Biochemist: The target is a CENP-V/GFA domain-containing protein from leotiomyceta, possibly a single domain of it: MPTGGCFCGNIKIEYSGEPAMTALCHCADCRKISGGNYSNNFVVPSSNFKVTQGTPKEISKTADSGKSITSCFCPDCGTTLFRYGDTFGGIDGMRIIKAGVLDDVNLLHNTKPGAELFAPERIKWIPALDGAGQVDAMPPPS

The starting design is a 72-residue minibinder: DLENLKLQARFKAWIVLDNAKKGKISEEIAEKFLKLLKNGDEEILKFFVEKAKELSMDEFLKFIVDYFKENQ

Predicted complex (target, then binder):
């Protein structure tokens, strides 16, 4: 079972099975959450995901559409570990794991993202990932 | 597991639909693919999900076009 955790080690997570989707996200929110030019995401069902140590703090943002998304992070070191939101079925739907918090680097080497979300917002000097699906926005709700 | 397989298929269908709106595949074929995945049994879902893992997106789109031409 793949495991991960925050920078300070106080929060630990794990998931089972294969992700339902793997994607880079180029939207402005993902740039601010990651502190980088994009995020890398493993999307798994909530039934396949578990916080195994510690308690993440949550912060939610509501878009003009009324849809919310919640970031789950370590209150001690600030690492964002995963998110959930209305587009992904809410708290009982999916978990959007930030791939960089996963412990096994071979998992990252062997899991080329299947898609790039908000592809028109990709920073211009970053090339498109060959073979990945290029999409303009998030998936529509169910 | 079947739930995860259905989610994988739904994400692939959405990516195909987005590419159809950009003109890379006909909207008619994209809609036929979406219907097939919504109504398909586990074997059909697994077949297309595994193909999507094997192929680049452009190869996968061509595979879908060929599939629906042969089954018209």
């Amino acid at each position: 079972m793949p495991t991960g955790g925050c920078f300070c080690g106080n929060i630990k997570i794990e998931y089972s099975g294969e992700p339902a989707m793997t994607a880079l996200c180029h939207c402005a929110d993902c740039r601010k959450i990651s502190g980088g030019n994009y995020s890398n995401n493993f999307v798994v069902p909530s039934s396949n995901f578990k916080v195994t140590q510690g308690t993440p703090k949550e912060i939610s943002k509501t878009a003009d559409s009324g849809k919310s998304i919640t970031s789950c992070f370590c209150p001690d070191c600030g690492t964002t570990l995963f998110r959930y939101g209305d587009t992904f079925g809410g708290i009982d739907g999916m978990r959007i794991i930030k791939a960089g918090v996963l412990d096994d680097v071979n998992l990252l080497h062997n899991t080329k993202p299947g898609a790039e979300l908000f592809a028109p917002e990709r920073i211009k000097w970053i090339p498109a990932l060959d073979g990945a699906g290029q999409v303009d926005a998030m998936p529509p709700p169910s | 597991d079947l739930e995860n397989l259905k989610l994988q298929a739904r994400f692939k269908a959405w990516i195909v639909l987005d590419n159809a709106k950009k003109g890379k595949i006909s909207e008619e074929i994209a809609e036929k693919f979406l219907k097939l995945l919504k109504n398909g049994d586990e074997e059909i879902l697994k077949f297309f999900v595994e193909k999507a893992k094997e192929l680049s997106m452009d190869e996968f789109l061509k595979f879908i076009v060929d599939y629906f031409k042969e089954n018209q």

Where do they meet?

Structural biologist: Mostly along the binder's first helix. Its L7, F11, W14 and I15 cover a largely nonpolar target surface that includes A20, M21, P45, F88, M94, L117 and V135. At one edge, binder N4 and K53 meet target E18. At the other, binder D18 and K22 sit near target D136, while S56 and M57 lie against target G131. All structures here are computed, and every effect on binding is a judgment drawn from the modelled interface, with nothing measured.

Biochemist: What does the first trial, D18L in the binder, do?

Structural biologist: Predicted affinity falls sharply. D18 rests against target V135, close to the like charge of D136. Leucine would remove that repulsion, yet the variant cannot be placed reliably on the target. The aspartate may offer something that outweighs its awkward charge.

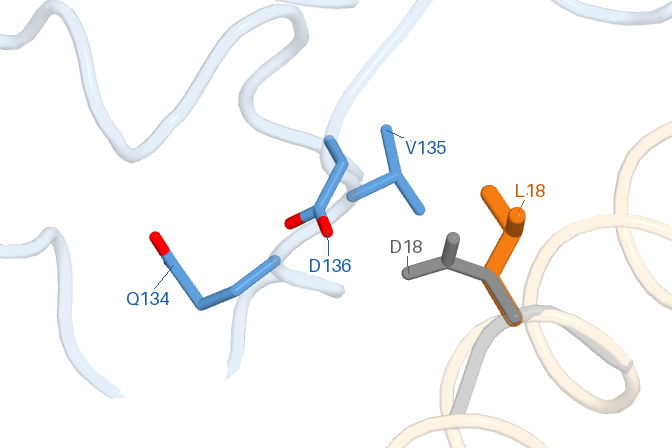
D18L laid onto the earlier design's pose near target Q134, V135 and D136, with the old side chain gray, the new one orange and target residues blue. These views use one predicted model apiece and draw its polar contacts as dashes; the text goes by what most predictions agree on, which may be fewer bonds.

Biochemist: And F11L?

Structural biologist: It brings a large fall in predicted affinity. The F11 ring nestles among target A20, M21, F88, M94 and P139. With leucine the binding geometry becomes uncertain, perhaps because a smaller, branched side chain fills that space poorly.

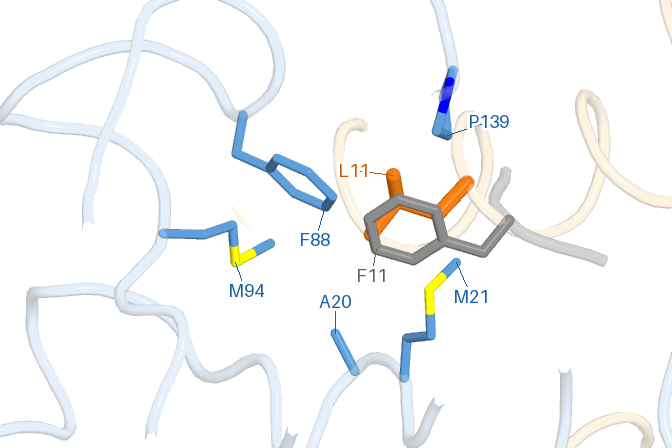
F11L with target A20, M21, F88, M94 and P139.

Biochemist: How does Q8M fare?

Structural biologist: Predicted affinity falls. Q8 touches target A20, which looks a reasonable neighbour for methionine, but no dependable arrangement emerges. Glutamine's polar tip may matter here.

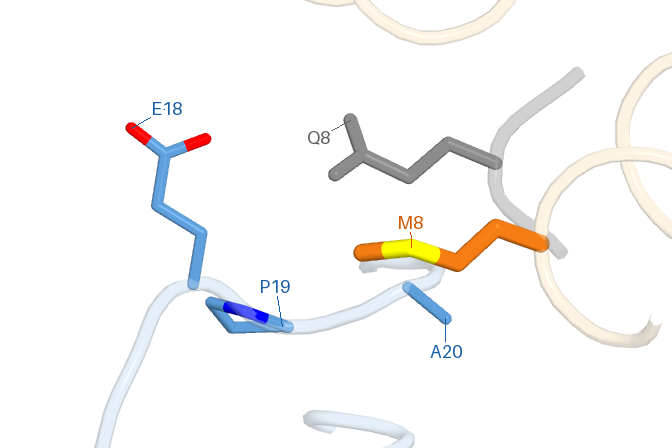
Q8M beside target E18, P19 and A20.

Biochemist: What about D18H?

Structural biologist: Predicted affinity falls, though less than with leucine. Histidine stays polar while dropping the negative charge near target D136, yet its complex is unsettled. Polarity alone does not seem to replace aspartate.

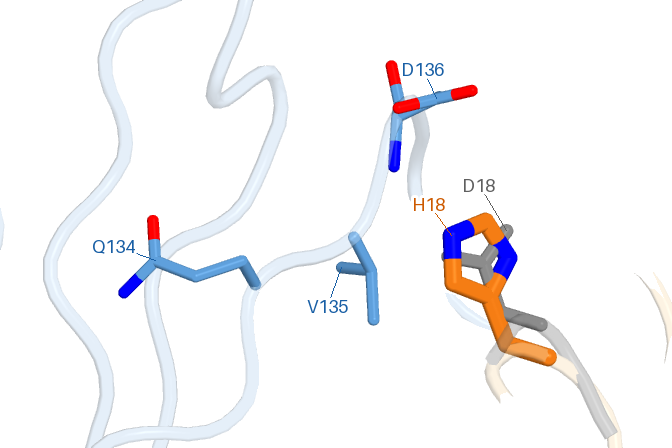
D18H beside target Q134, V135 and D136.

Biochemist: What happens with F11Y?

Structural biologist: There is a fall in predicted affinity, and the binder's placement is in doubt. Tyrosine keeps the ring but adds a hydroxyl, which may find neither room nor a partner around target M21, F88 and M94.

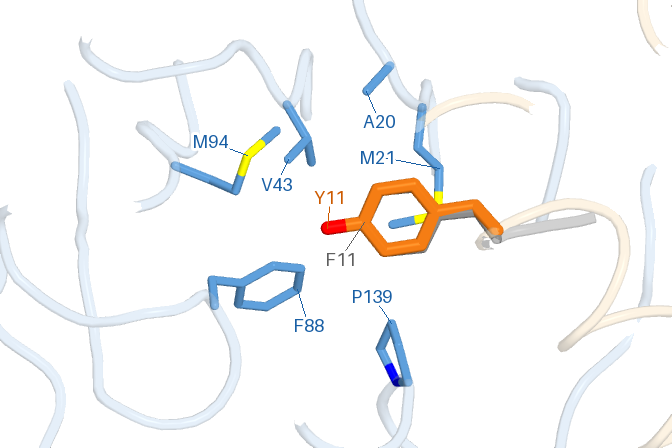
F11Y among target A20, M21, V43, F88, M94 and P139.

Biochemist: And Q8W?

Structural biologist: Predicted affinity falls steeply, leaving no trustworthy model of the new contacts. Like methionine, tryptophan removes the amide beside target A20, and its bulk could account for the heavier penalty.

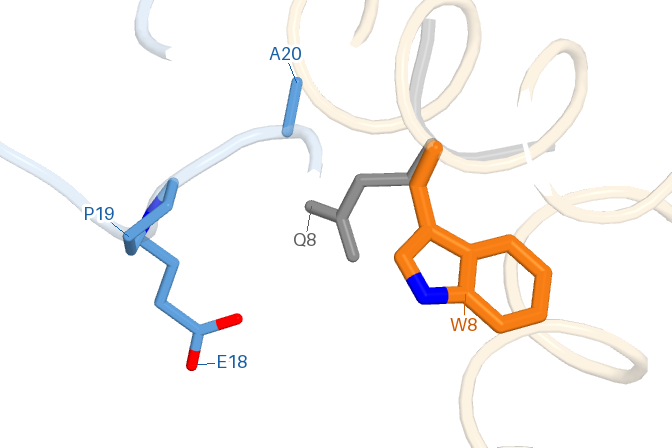
Q8W laid onto the earlier design's pose near target E18, P19 and A20.

Biochemist: What comes of N4Y?

Structural biologist: Predicted affinity falls. N4 hydrogen-bonds to the backbone of target E18, and with tyrosine the docking is unclear. A large ring may be hard to accommodate so close to the target's main chain.

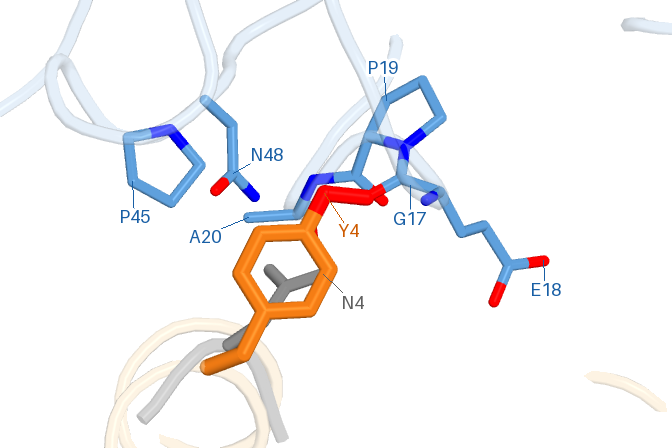
N4Y near target E18, P19, A20 and P45.

Biochemist: How about D18M?

Structural biologist: The fall in predicted affinity is large, again without a well-defined complex. Both nonpolar replacements do worse than histidine, suggesting that this spot beside target V135 and D136 prefers a polar group.

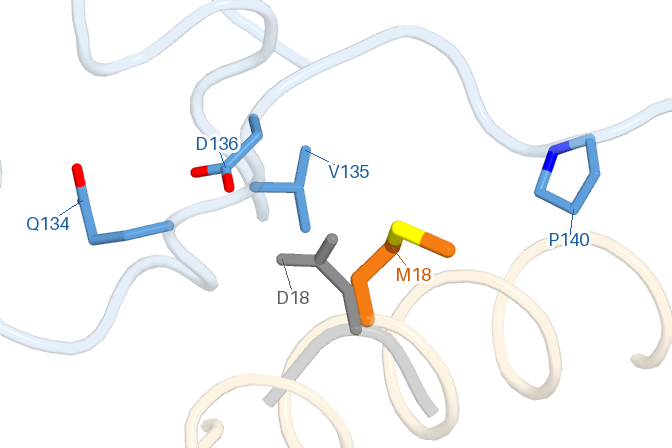
D18M with target Q134, V135, D136 and P140.

Biochemist: What does F11W do?

Structural biologist: Predicted affinity falls, and the model cannot settle on a binding mode. Tryptophan is aromatic, but probably too broad for the space that phenylalanine occupies between target A20, M21 and F88.

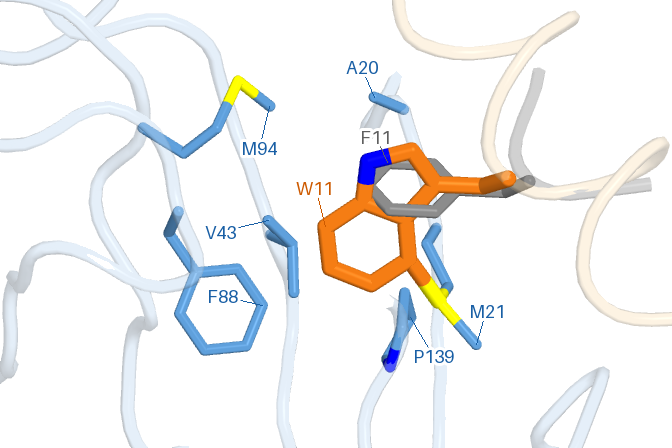
F11W among target A20, M21, V43, F88, M94 and P139.

Biochemist: And F11E?

Structural biologist: Predicted affinity falls a long way, with no credible placement. Glutamate would exchange the ring for a charge among nonpolar target side chains, where shedding its water is likely to be costly.

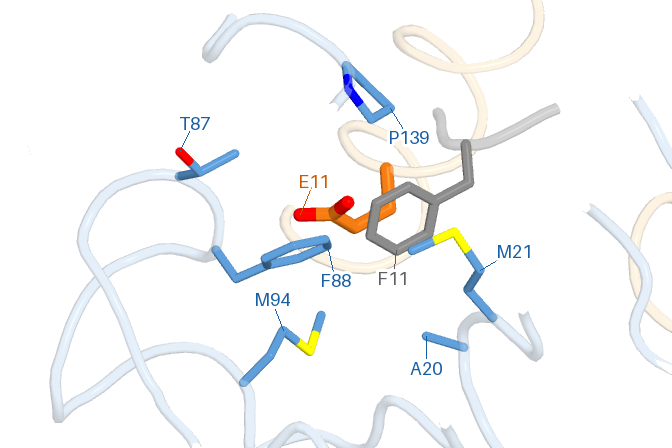
F11E with target A20, M21, T87, F88, M94 and P139.

Biochemist: What is the result of M57F?

Structural biologist: Predicted affinity rises. M57, in the binder's fourth helix, makes a backbone-to-backbone hydrogen bond with target G131 and touches G133. Phenylalanine keeps both and adds A132, plausibly because these tiny residues let a flat ring lie close. Elsewhere, binder N19 gains a hydrogen bond to the backbone of target Q134, and K22 settles against target D136. This becomes the best design so far.

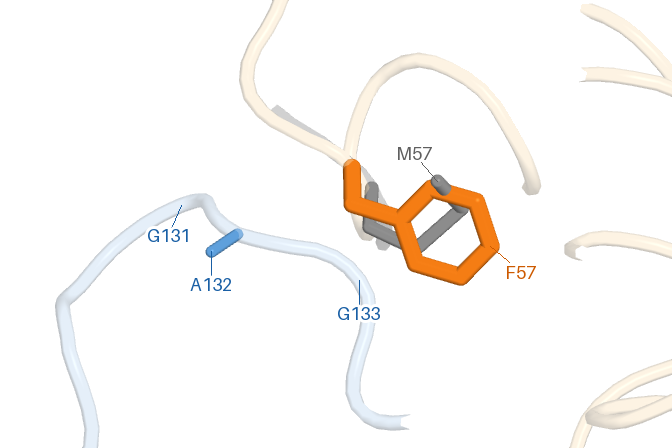
M57F against target G131, A132 and G133.

Biochemist: From that design, what does F57D do?

Structural biologist: Predicted affinity falls sharply, and the complex loses definition. Aspartate could still make the backbone bond to target G131, but a short, charged side chain is probably a poor cover for A132 and G133.

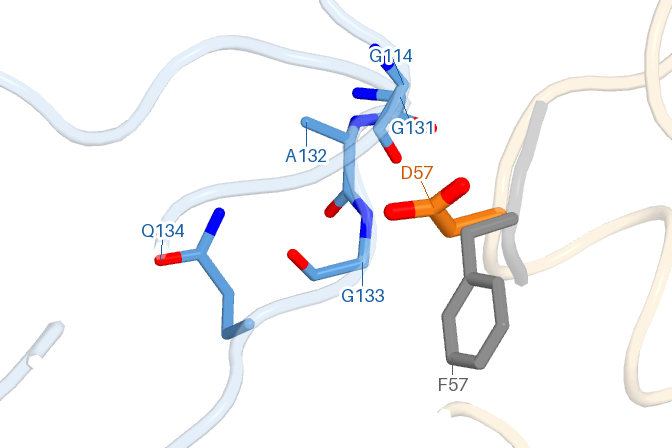
F57D laid onto the earlier design's pose near target G114, G131, A132, G133 and Q134.

Biochemist: And F57T?

Structural biologist: A fall in predicted affinity, milder than with aspartate. Its contacts are uncertain, but threonine presumably lacks the reach and nonpolar area that methionine and especially phenylalanine offer the target around G133. F57 stays.

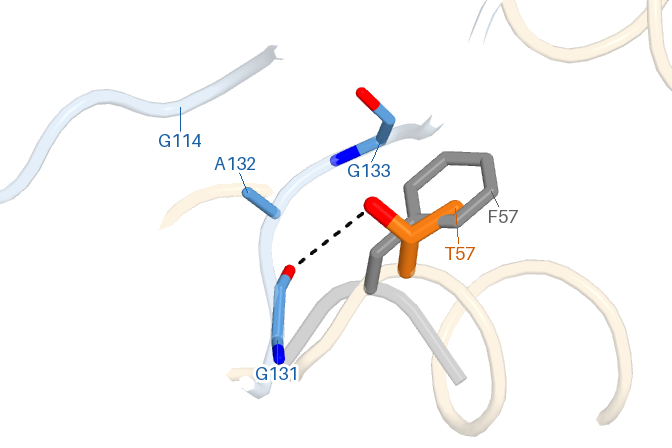
F57T beside target G114, G131, A132 and G133.

Biochemist: How does N4L turn out?

Structural biologist: Predicted affinity rises. The hydrogen bond to the backbone of target E18 is gone, and leucine leans on E18 and A20 instead. Binder Q8 also gains hydrogen bonds to target E18 and the backbone of P19. A compact nonpolar group seems to fit here, and may help position Q8. The best design so far now carries N4L and M57F.

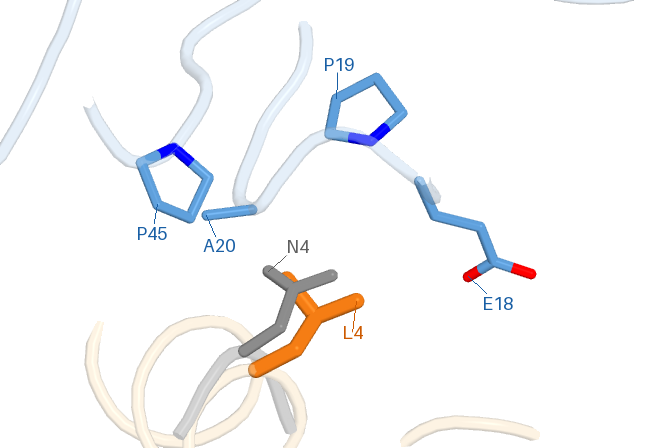
N4L with target E18, P19, A20 and P45.

Biochemist: What about L4Y?

Structural biologist: Predicted affinity falls heavily. Leucine's fit against target E18 and A20 gives way to an ill-defined complex. Tyrosine now trails both asparagine and leucine, which points to size or shape as the problem.

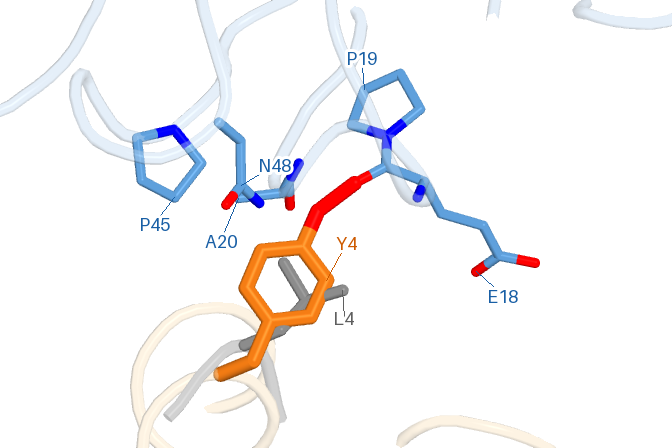
L4Y near target E18, P19, A20, P45 and N48.

Biochemist: And K53L?

Structural biologist: That produces a large fall in predicted affinity. K53, in the third helix, forms a salt bridge with target E18, whereas leucine makes no lasting contact with the target. Binder Q8 loses its hydrogen bond to E18 too, and a new contact between F57 and target G131 does not compensate. The lysine may hold E18 where Q8 can reach it.

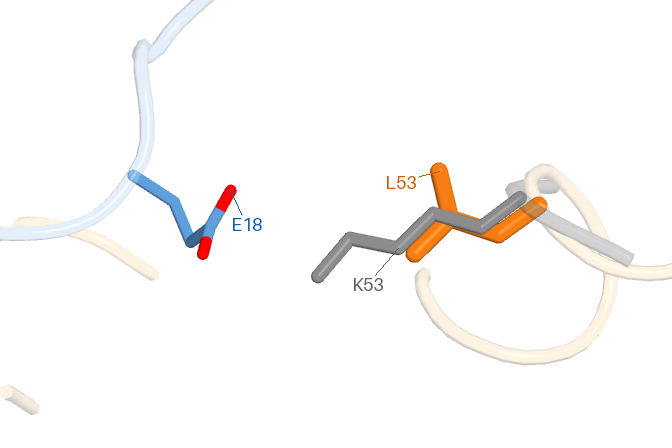
K53L and target E18.

Biochemist: What happens with F11P?

Structural biologist: Predicted affinity falls drastically, and the binder has no clear position. Proline removes the ring from target A20, M21, F88 and M94. Lacking a backbone NH, it probably disturbs the helix as well.

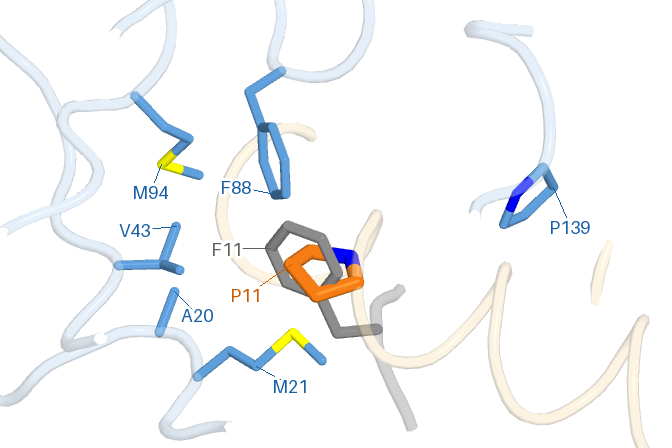
F11P among target A20, M21, V43, F88, M94 and P139.

Biochemist: How does I15M fare?

Structural biologist: Predicted affinity rises. Isoleucine touches only target V135, while methionine also reaches A115 and G133, and binder W14 picks up contacts with target A137 and P140. The longer, unbranched chain appears to fill space that isoleucine cannot. I15M joins the best design so far.

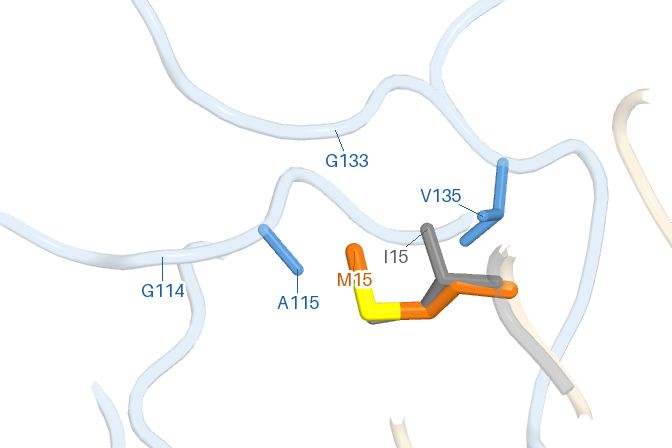
I15M with target G114, A115, G133 and V135.

Biochemist: And L17A?

Structural biologist: Predicted affinity is essentially unchanged. Neither leucine nor alanine engages the target consistently, so this position seems to contribute little to the interface. L17 is kept.

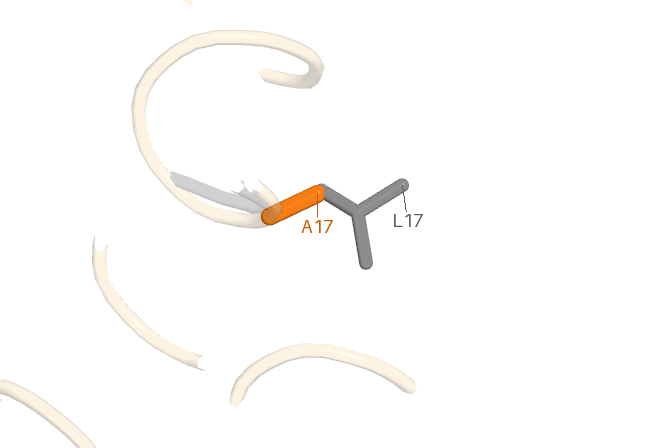
L17A, with no target residue close enough to be drawn.

Biochemist: Which design is best overall?

Structural biologist: The one combining N4L, I15M and M57F, with a confidently modelled interface and predicted affinity far above the start: DLELLKLQARFKAWMVLDNAKKGKISEEIAEKFLKLLKNGDEEILKFFVEKAKELSFDEFLKFIVDYFKENQ

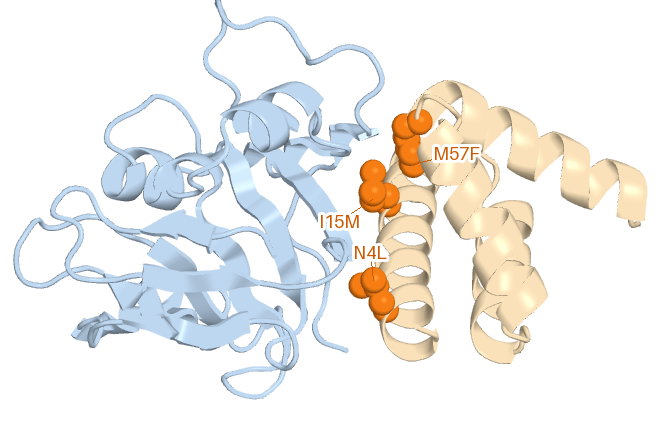
The final complex, with the target pale blue, the binder pale orange and the side chains of N4L, I15M and M57F as orange spheres.

Biochemist: So what does this target want from a binder?

Structural biologist: The predictions favor a helix with a closely fitted nonpolar face. At its centre is F11, against target A20, M21, F88, M94 and P139, where every replacement tried lowers predicted affinity. Leucine suits position 4, by target E18, A20 and P45, and methionine suits position 15, reaching A115, G133 and V135. Binder L7 and W14 extend this face, though neither is varied. From the fourth helix, phenylalanine at 57 covers target G133 while its backbone bonds to G131.

At the edges, the predictions favor polar partners: binder Q8 and K53 for target E18, and binder N19 and K22, both untested, for the backbone of Q134, with K22 also forming a salt bridge to D136. Binder D18 is worth keeping despite the like charge. In the final model it hydrogen-bonds to the backbone of target D136, which may explain its value.

The substitutions to avoid, by these predictions, are tyrosine at 4, methionine or tryptophan at 8, any departure from F11 or D18 of the kinds tried, leucine in place of K53, and small polar or acidic side chains at 57.